# Side-chain substitutions in a minibinder against a PIN domain-containing protein

The target is a PIN domain-containing protein from the TACK group.

Target sequence: MVEVHLDTDVLIDLIERKPLNEIISLMERYDFKISAVVFFEFMVGVYRTGRTYLKPLILNYIEVLPITREIADKSAEIEAELMKRGEPIDARNLMIASTAIVREAMLWTNNLKHFQRLKSYGLKLFNSRV

Starting minibinder sequence: HRYSLEELIEMIEDLIEELYEAYEKLKERIERAGDPARKERLERILAKLARDIVDVEEEYEEQVEELARQQ

A model of the two together, with the target as the first chain:
């Protein structure tokens, strides 16, 4: 089973805009996970709108991965290198990418421009084709 | 917040209906699955759907009780 990490915009699209049967079909082929950063970003929207019923939906379908010391260390290494090049990156996006890198998983995102430059550090991007 | 309690309850009711429909469709797929490995994967997803139904129904009951308190 291929492990695929979702960034926040893809998670929102799947949970809020797709029929449940479509999500189930994808789960037959892919092992979906999210970093704790993605969970945080999604849950801010949930609490702001009062849609707390979405919490069990996330937690029962998708494993939420911690930001471990290894992931934080990898993130710091990459950011320091990017800062040397004058190309710093948003810390949340970097931790999302580093979670996928450390786990040797692909990242599914609609924001390819921000993540494309992390491929040289080992990030694999999921092809959003079915 | 953008949603009223009544709107949230309606959204939850729609989700519960979708969950039950998905649960029954998945059971039919499991019965028709010939490959043991595929069957096992589908059964793990079915268990997640069952957990979802329980959790979402508990949330539903909480929201209905809250609406009753406001009336």

Nothing here is measured experimentally: all structures and effects on binding are computational predictions.

## 1. D52L

Under D52L, predicted affinity for the target holds roughly steady. Asp52, on the binder's second helix, lies against target Leu57, Asn60 and Tyr61 and hydrogen-bonds to the latter two. Leucine gives up both bonds but keeps these neighbours and adds target Pro56. Nearby, binder Leu49 loses target Ile24, and binder Arg51 loses target Asn60. Extra nonpolar burial may offset these losses. The starting design remains the parent, the best design so far, on which the next step builds.

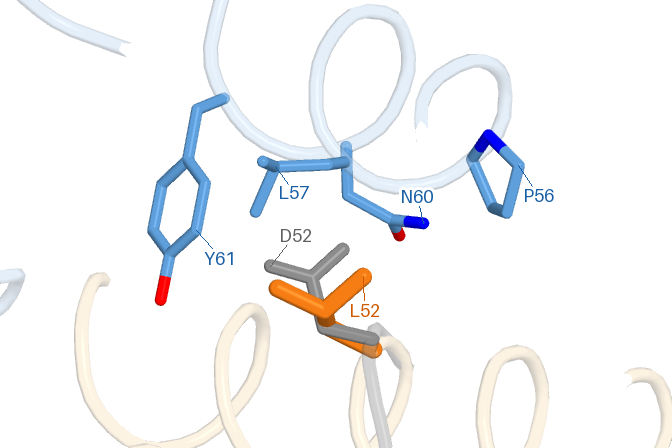
D52L beside target Pro56, Leu57, Asn60 and Tyr61, with the old side chain in gray, the new one in orange and target residues in blue. Dashes in these pictures mark polar contacts in a single prediction; only those that persist from model to model count as bonds in the text.

## 2. I12Q

Carrying I12Q, the binder is essentially unchanged from the parent in modelled binding. Ile12, on the binder's first helix, rests against target Tyr53, and glutamine does the same, plausibly because its methylene groups can still cover part of the ring. Binder Lys48 gains a hydrogen bond to the backbone of target Asn60, while binder Asp55 loses its bond to that residue. The mutation is not kept.

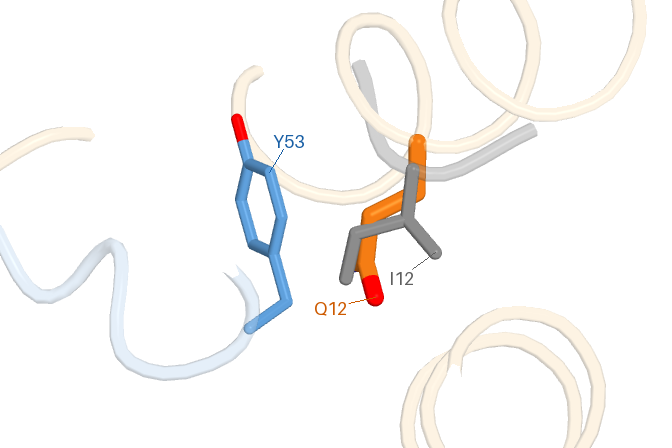
I12Q next to target Tyr53.

## 3. K48Q and D55K

For K48Q with D55K, both in the second helix, binding is expected to fall. Gln48 retains the lysine's contact with target Tyr61 and adds Asn60. Binder Asp55 touches target Pro56 and hydrogen-bonds to Asn60, whereas Lys55 finds no lasting partner. Binder Ile45 and Arg51 also lose contacts. The charge reversal at 55 is a plausible cause, although the step does not isolate it, and the parent stands.

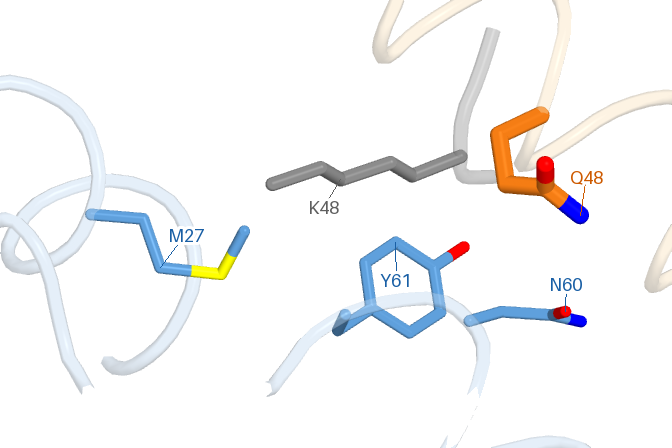
K48Q with target Met27, Asn60 and Tyr61.

## 4. R38N, L42M and K48R

Against the parent, the combination of R38N, L42M and K48R is predicted to lose on binding. Within the binder's second helix, Met42 still meets target Glu28 and Arg48 still meets target Tyr61. The short, neutral Asn38, however, cannot reproduce the arginine's salt bridge to Glu28. Binder Arg41 moves against that glutamate, while binder Arg51 and Asp55 lose packing. The missing charge pair may explain the decline, and all three mutations are dropped.

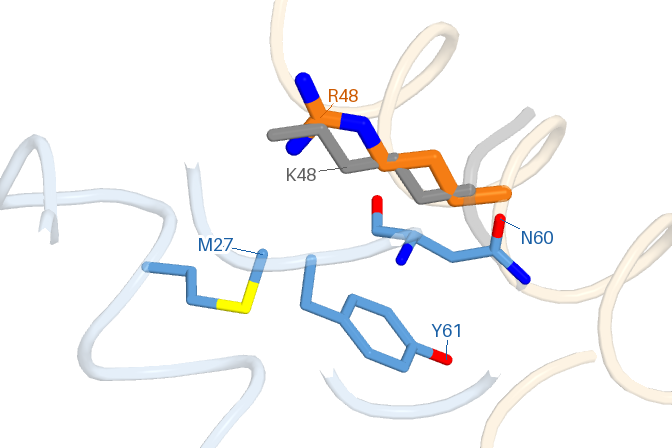
K48R with target Met27, Asn60 and Tyr61.

## 5. A22T

With the parent as the baseline, A22T raises computed affinity for the target. Ala22, in the binder's first helix, sits against target Leu20, and so does threonine. The larger, branched side chain may fill the space beside the leucine more completely, but the unchanged contacts do not themselves explain the gain. Thr22 is carried forward in the new parent.

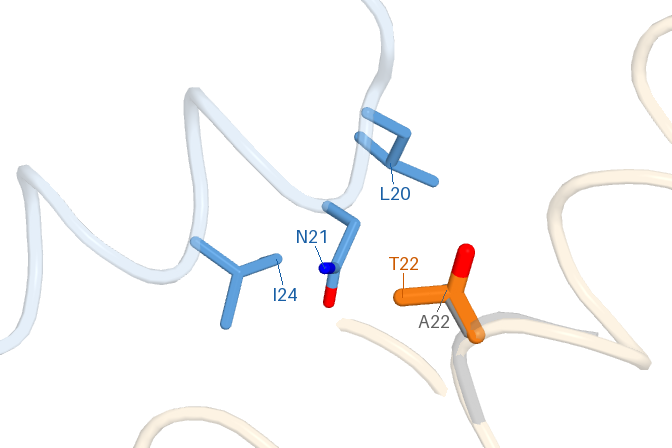
A22T near target Leu20, Asn21 and Ile24.

## 6. R51S

Under R51S, predicted affinity goes down. Arg51 extends from the binder's second helix to lie along target Asn60, which serine scarcely reaches. Packing also disappears between binder Asp52 and Asn60, and between binder Glu59 and target Thr52. Side-chain length therefore seems useful here, perhaps partly in steadying neighbouring contacts. Arg51 is retained.

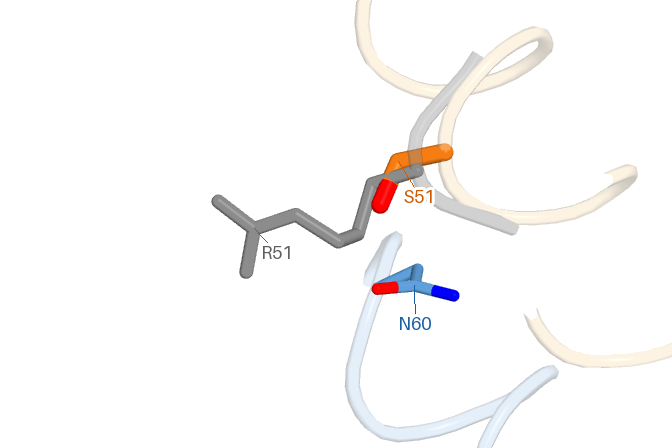
R51S opposite target Asn60.

## 7. Y3H and K48Y

Carrying Y3H and K48Y, the binder is severely impaired in modelled binding relative to the parent. Tyr3, in the binder's N-terminal loop, rests on target Thr49 and Arg51 and shares a backbone-to-backbone hydrogen bond with Thr49. Histidine keeps the packing without the bond. Binder Tyr48 stays on target Tyr61 but exchanges Asn60 for Met27, and binder Glu59 loses its packing with target Thr52. Either a loosened loop or a poorly accommodated ring at 48 could be responsible. Neither mutation is kept.

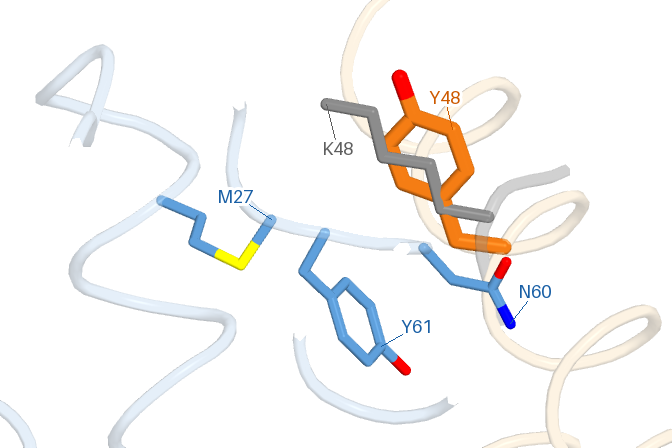
K48Y with target Met27, Asn60 and Tyr61.

## 8. R29Y and D52R

For R29Y with D52R, binding is expected to fall sharply. The complex cannot be modelled reliably, so only the parent's contacts offer clues. Tyrosine removes the charge with which Arg29, on the binder's first helix, pairs with target Glu28. Arginine at 52 introduces a long, positive side chain where a compact aspartate fits among target Leu57, Asn60 and Tyr61. Both could be disruptive, and the parent is unchanged.

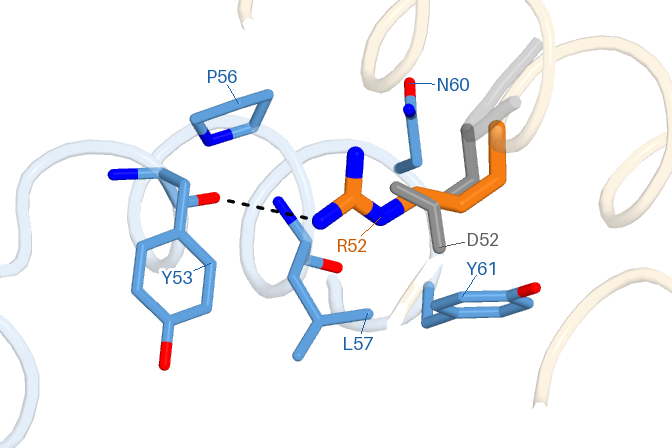
D52R with target Tyr53, Pro56, Leu57, Asn60 and Tyr61.

## 9. E18K and R41M

Against the parent, E18K with R41M is predicted to lose on binding. Glu18, in the binder's first helix, touches target Leu20 and hydrogen-bonds to its backbone. Lysine, which cannot accept such a bond, only grazes the leucine. In the second helix, Met41 contacts target Glu28 in place of the arginine's partner, target Met1. Binder Lys48 gains hydrogen bonding to target Asn60, but binder Met11, Asp52 and Asp55 lose interactions. The lost backbone bond is thus one of several possible causes. The pair is discarded.

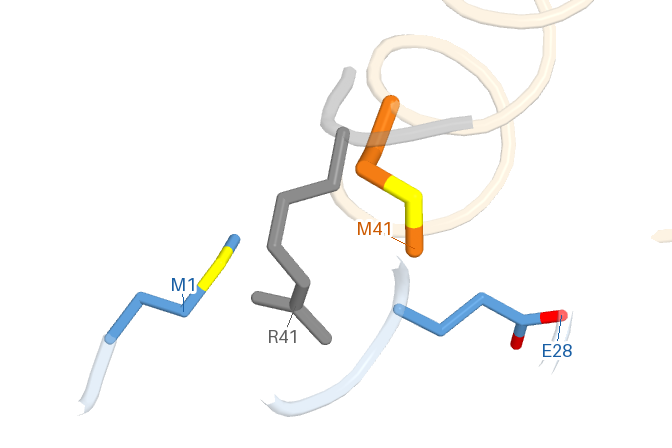
R41M with target Met1 and Glu28.

## 10. Q63M

Relative to the parent, Q63M lowers computed affinity. Gln63, late in the binder's second helix, only brushes target Thr52, and methionine is equally marginal against target Tyr53. The larger changes lie elsewhere: binder Met11, Asp52 and Asp55 lose packing with target Tyr53, Asn60 and Pro56, respectively, while binder Lys48 and Arg51 gain hydrogen bonds to Asn60. The local contacts do not explain the result, which may reflect a shift in how the helices sit. Gln63 stays.

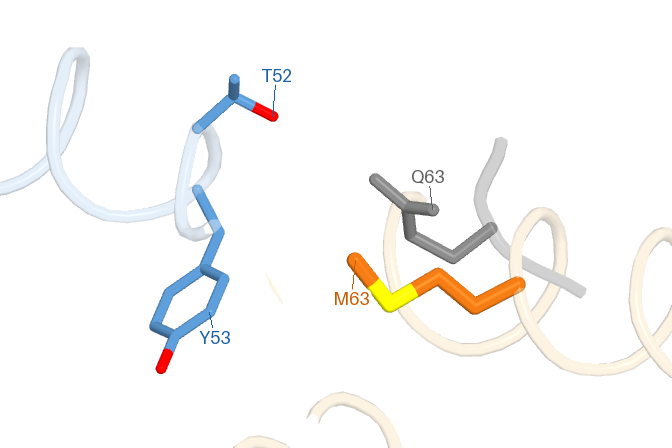
Q63M near target Thr52 and Tyr53.

## 11. L19Y and L49Y

Under L19Y and L49Y, predicted affinity drops steeply. In the parent, Leu19 on the first helix contacts target Leu20, and Leu49 on the second contacts target Tyr61. No dependable bound arrangement emerges for the double mutant. Two larger rings with polar hydroxyls may crowd this nonpolar region or disturb the packing between the binder's own helices. Both leucines are retained.

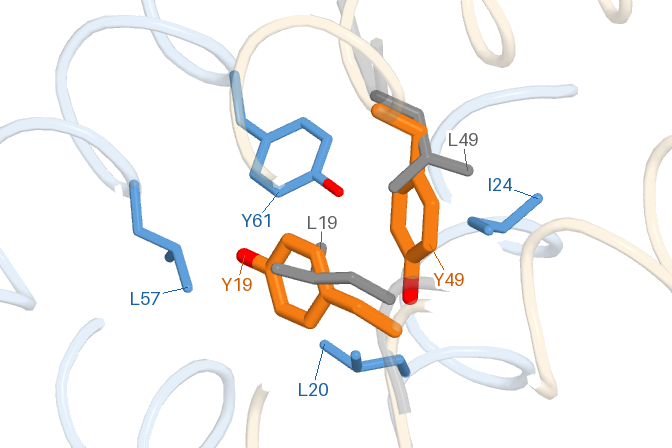
L49Y and L19Y with target Leu20, Ile24, Leu57 and Tyr61.

## 12. K48G and D52H

Carrying K48G and D52H, the binder is about level with the parent in modelled binding. Gly48 gives up nearly all of the lysine's contact with target Asn60 and Tyr61. His52 keeps the aspartate's packing partners and adds target Pro56, and it hydrogen-bonds to Tyr61 but no longer to Asn60, which now bonds to binder Arg51. A loss at 48 may cancel a gain at 52, or both may be nearly neutral. The parent stands.

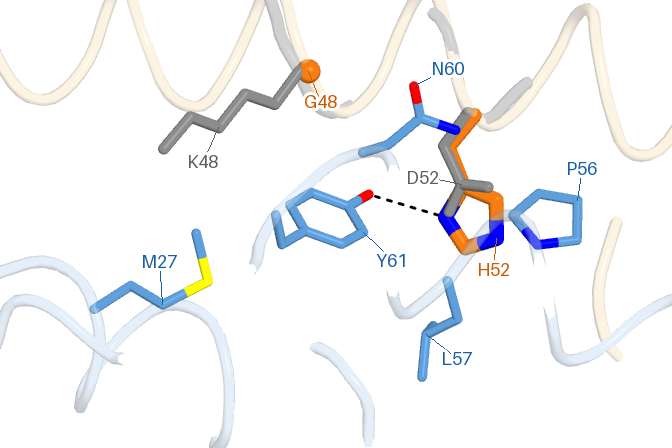
D52H and K48G with target Met27, Pro56, Leu57, Asn60 and Tyr61.

## 13. L8Q, L49I and D52W

For L8Q, L49I and D52W together, binding is expected to fall by a wide margin. Leu8, on the binder's first helix, covers target loop residues Gly50 and Arg51, whereas glutamine offers only a hydrogen bond to the Gly50 backbone. Binder Ile49 meets target Ile24 instead of Tyr61. Binder Trp52 spans target Leu20, Leu57 and Tyr61 but leaves Asn60 and makes neither of the aspartate's hydrogen bonds. Binder Asp55 and Glu59 also lose contacts, suggesting that the bulky indole may displace the second helix, although the other mutations could contribute. None is kept.

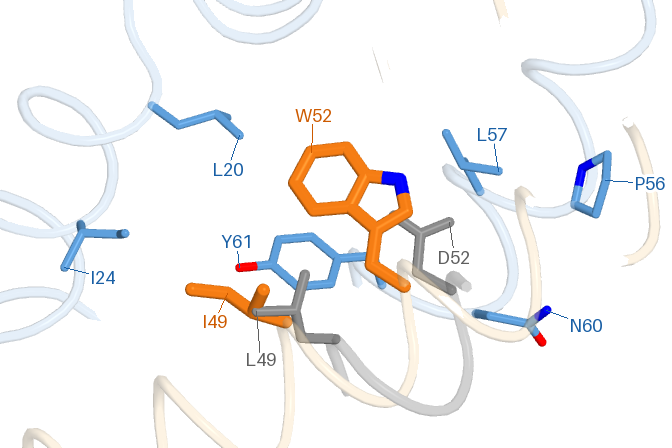
D52W and L49I with target Leu20, Ile24, Pro56, Leu57, Asn60 and Tyr61.

## 14. Y3L and I45V

Against the parent, Y3L with I45V is predicted to lose on binding. Binder Leu3 still touches target Arg51 but loses both packing and the backbone bond with Thr49. In the second helix, the smaller Val45 keeps target Ile24 and no longer reaches Met27. Binder Arg2 loses its bond to the backbone of target Tyr47, binder Leu8 leaves target Gly50, and binder Met11 shifts from target Tyr53 to Arg51. As in step 7, the pattern suggests that Tyr3 helps seat the N-terminal loop, without isolating its effect. The parent is retained.

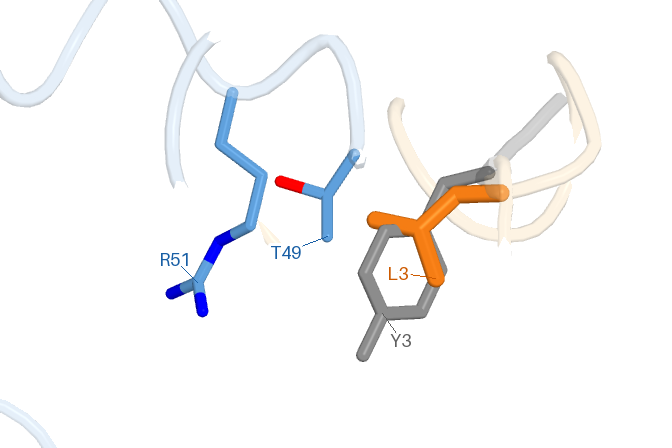
Y3L beside target Thr49 and Arg51.

## 15. R29K and D52H

With the parent as the baseline, R29K with D52H raises computed affinity. Binder Lys29 preserves the salt bridge to target Glu28. His52 behaves as in step 12, lying against target Pro56, Leu57, Asn60 and Tyr61 and hydrogen-bonding to Tyr61. The imidazole appears to combine the coverage of leucine with some of the polarity of aspartate, which would suit this mixed surface. Because D52H is never tested alone, the gain belongs to the pair, and both enter the new parent.

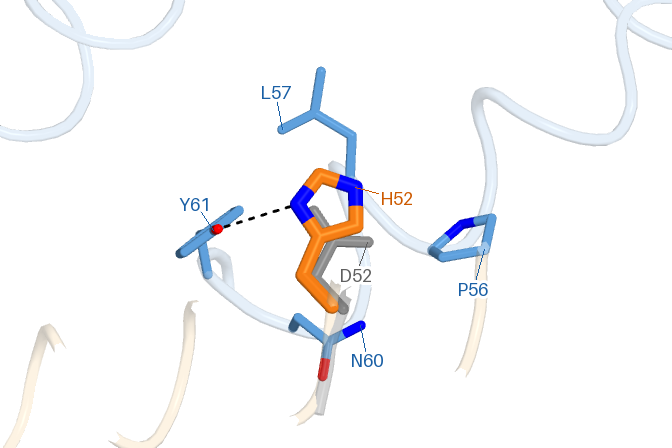
D52H among target Pro56, Leu57, Asn60 and Tyr61.

## 16. Q63R

Under Q63R, predicted affinity holds approximately steady. Where glutamine hardly reaches target Thr52, the longer arginine hydrogen-bonds to it and to the backbone of target Gly50. Binder Glu59 also gains a bond to the backbone of target Tyr53. At the edge of an interface, such bonds may merely repay the cost of displacing water and ordering a flexible side chain. The mutation is not carried forward.

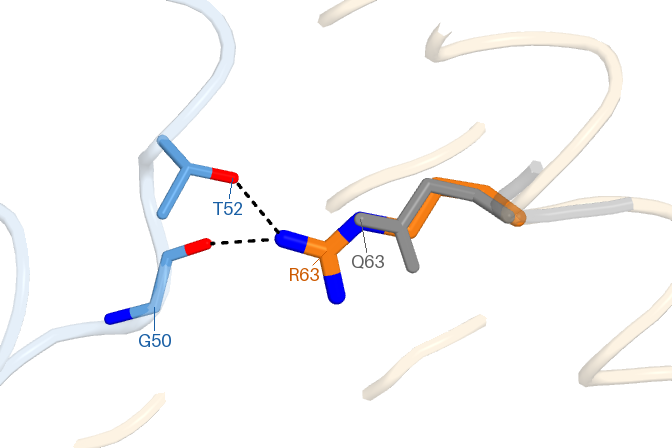
Q63R with target Gly50 and Thr52.

## 17. K25R, I45L and A50I

Carrying K25R, I45L and A50I, the binder is improved over the parent in modelled binding. On the first helix, Lys25 has no stable target partner, whereas Arg25 reaches target Asn21. Binder Leu45 keeps target Met27 and Glu28 but releases Ile24. Neither alanine nor isoleucine at 50, in the second helix, makes lasting target contact, so any effect there is presumably indirect. New hydrogen bonds join binder Lys29 to target Ser25 and binder Arg41 to the backbone of target Glu28. The mutations may jointly improve the fit along this target helix, and all three are adopted.

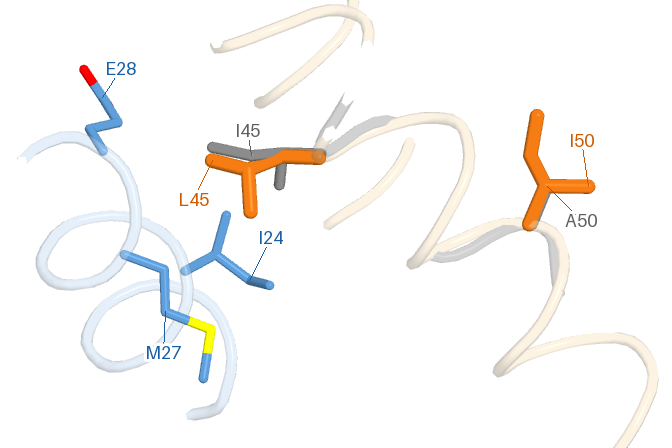
I45L and A50I with target Ile24, Met27 and Glu28.

## 18. Y3R and K29V

For Y3R with K29V, binding is expected to fall heavily. Binder Arg3 keeps none of the tyrosine's hold on target Thr49 and Arg51. Binder Arg2 loses its bond to target Tyr47, and binder Leu8 slips from target Gly50 and Arg51 to Tyr53. Short, uncharged Val29 forfeits both the salt bridge to target Glu28 and the hydrogen bond to Ser25. Weakening two separate attachment points probably accounts for the size of the loss. Neither mutation is kept.

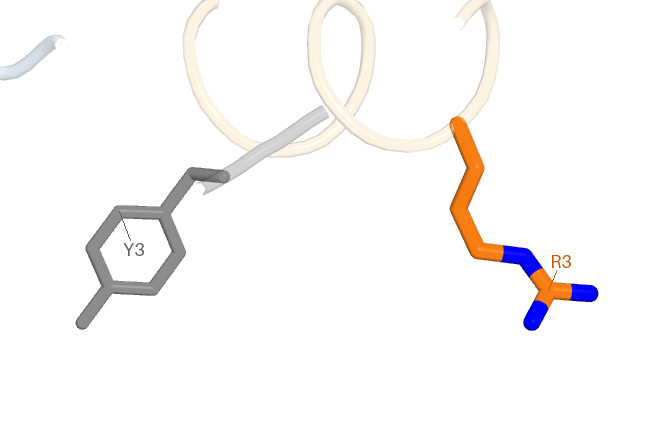
Y3R, with the old binder laid onto the new pose and no target residue close enough to be drawn.

## The resulting design

The best design is that of step 17, which carries A22T, K25R, R29K, I45L, A50I and D52H. It is predicted to bind far better than the starting design, and its interface is modelled with confidence.

Final sequence: HRYSLEELIEMIEDLIEELYETYERLKEKIERAGDPARKERLERLLAKLIRHIVDVEEEYEEQVEELARQQ

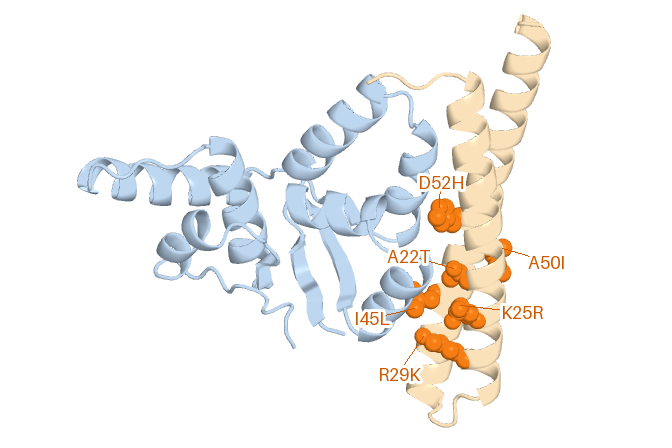
The whole final complex, with the target in pale blue, the binder in pale orange and side chains that differ from the start as orange spheres.

## What the predictions favor

Along target residues Leu20 to Glu28, the predictions favor close packing at one end and positive charge at the other. Binder Glu18, Leu19 and Thr22 surround target Leu20, with threonine the only improvement isolated by a single mutation, and binder Arg25 reaches target Asn21. Binder Lys29 and Arg38 form salt bridges with target Glu28, supported by binder Arg41, Leu42 and Leu45.

Around target Pro56, Leu57, Asn60 and Tyr61, the favored design has a medium-sized residue at binder position 52 that can both pack and hydrogen-bond. This histidine is flanked by a long Arg51 and a hydrogen-bonding Asp55. From target Thr49 to Tyr53, the predictions favor keeping binder Tyr3 and nonpolar Leu8, while binder Met11, Ile12, Leu15 and Glu59 cover Tyr53. Position 12 tolerates glutamine.

Serine at binder position 51 and methionine at 63 each lower predicted affinity, and extra peripheral hydrogen bonds from Arg63 bring no clear benefit. On the less direct evidence of combined mutations, the predictions also disfavor replacing Tyr3, removing the positive charge at 29 or 38, reversing the negative charge at 18 or 55, and placing tyrosines at 19 and 49 or arginine or tryptophan at 52.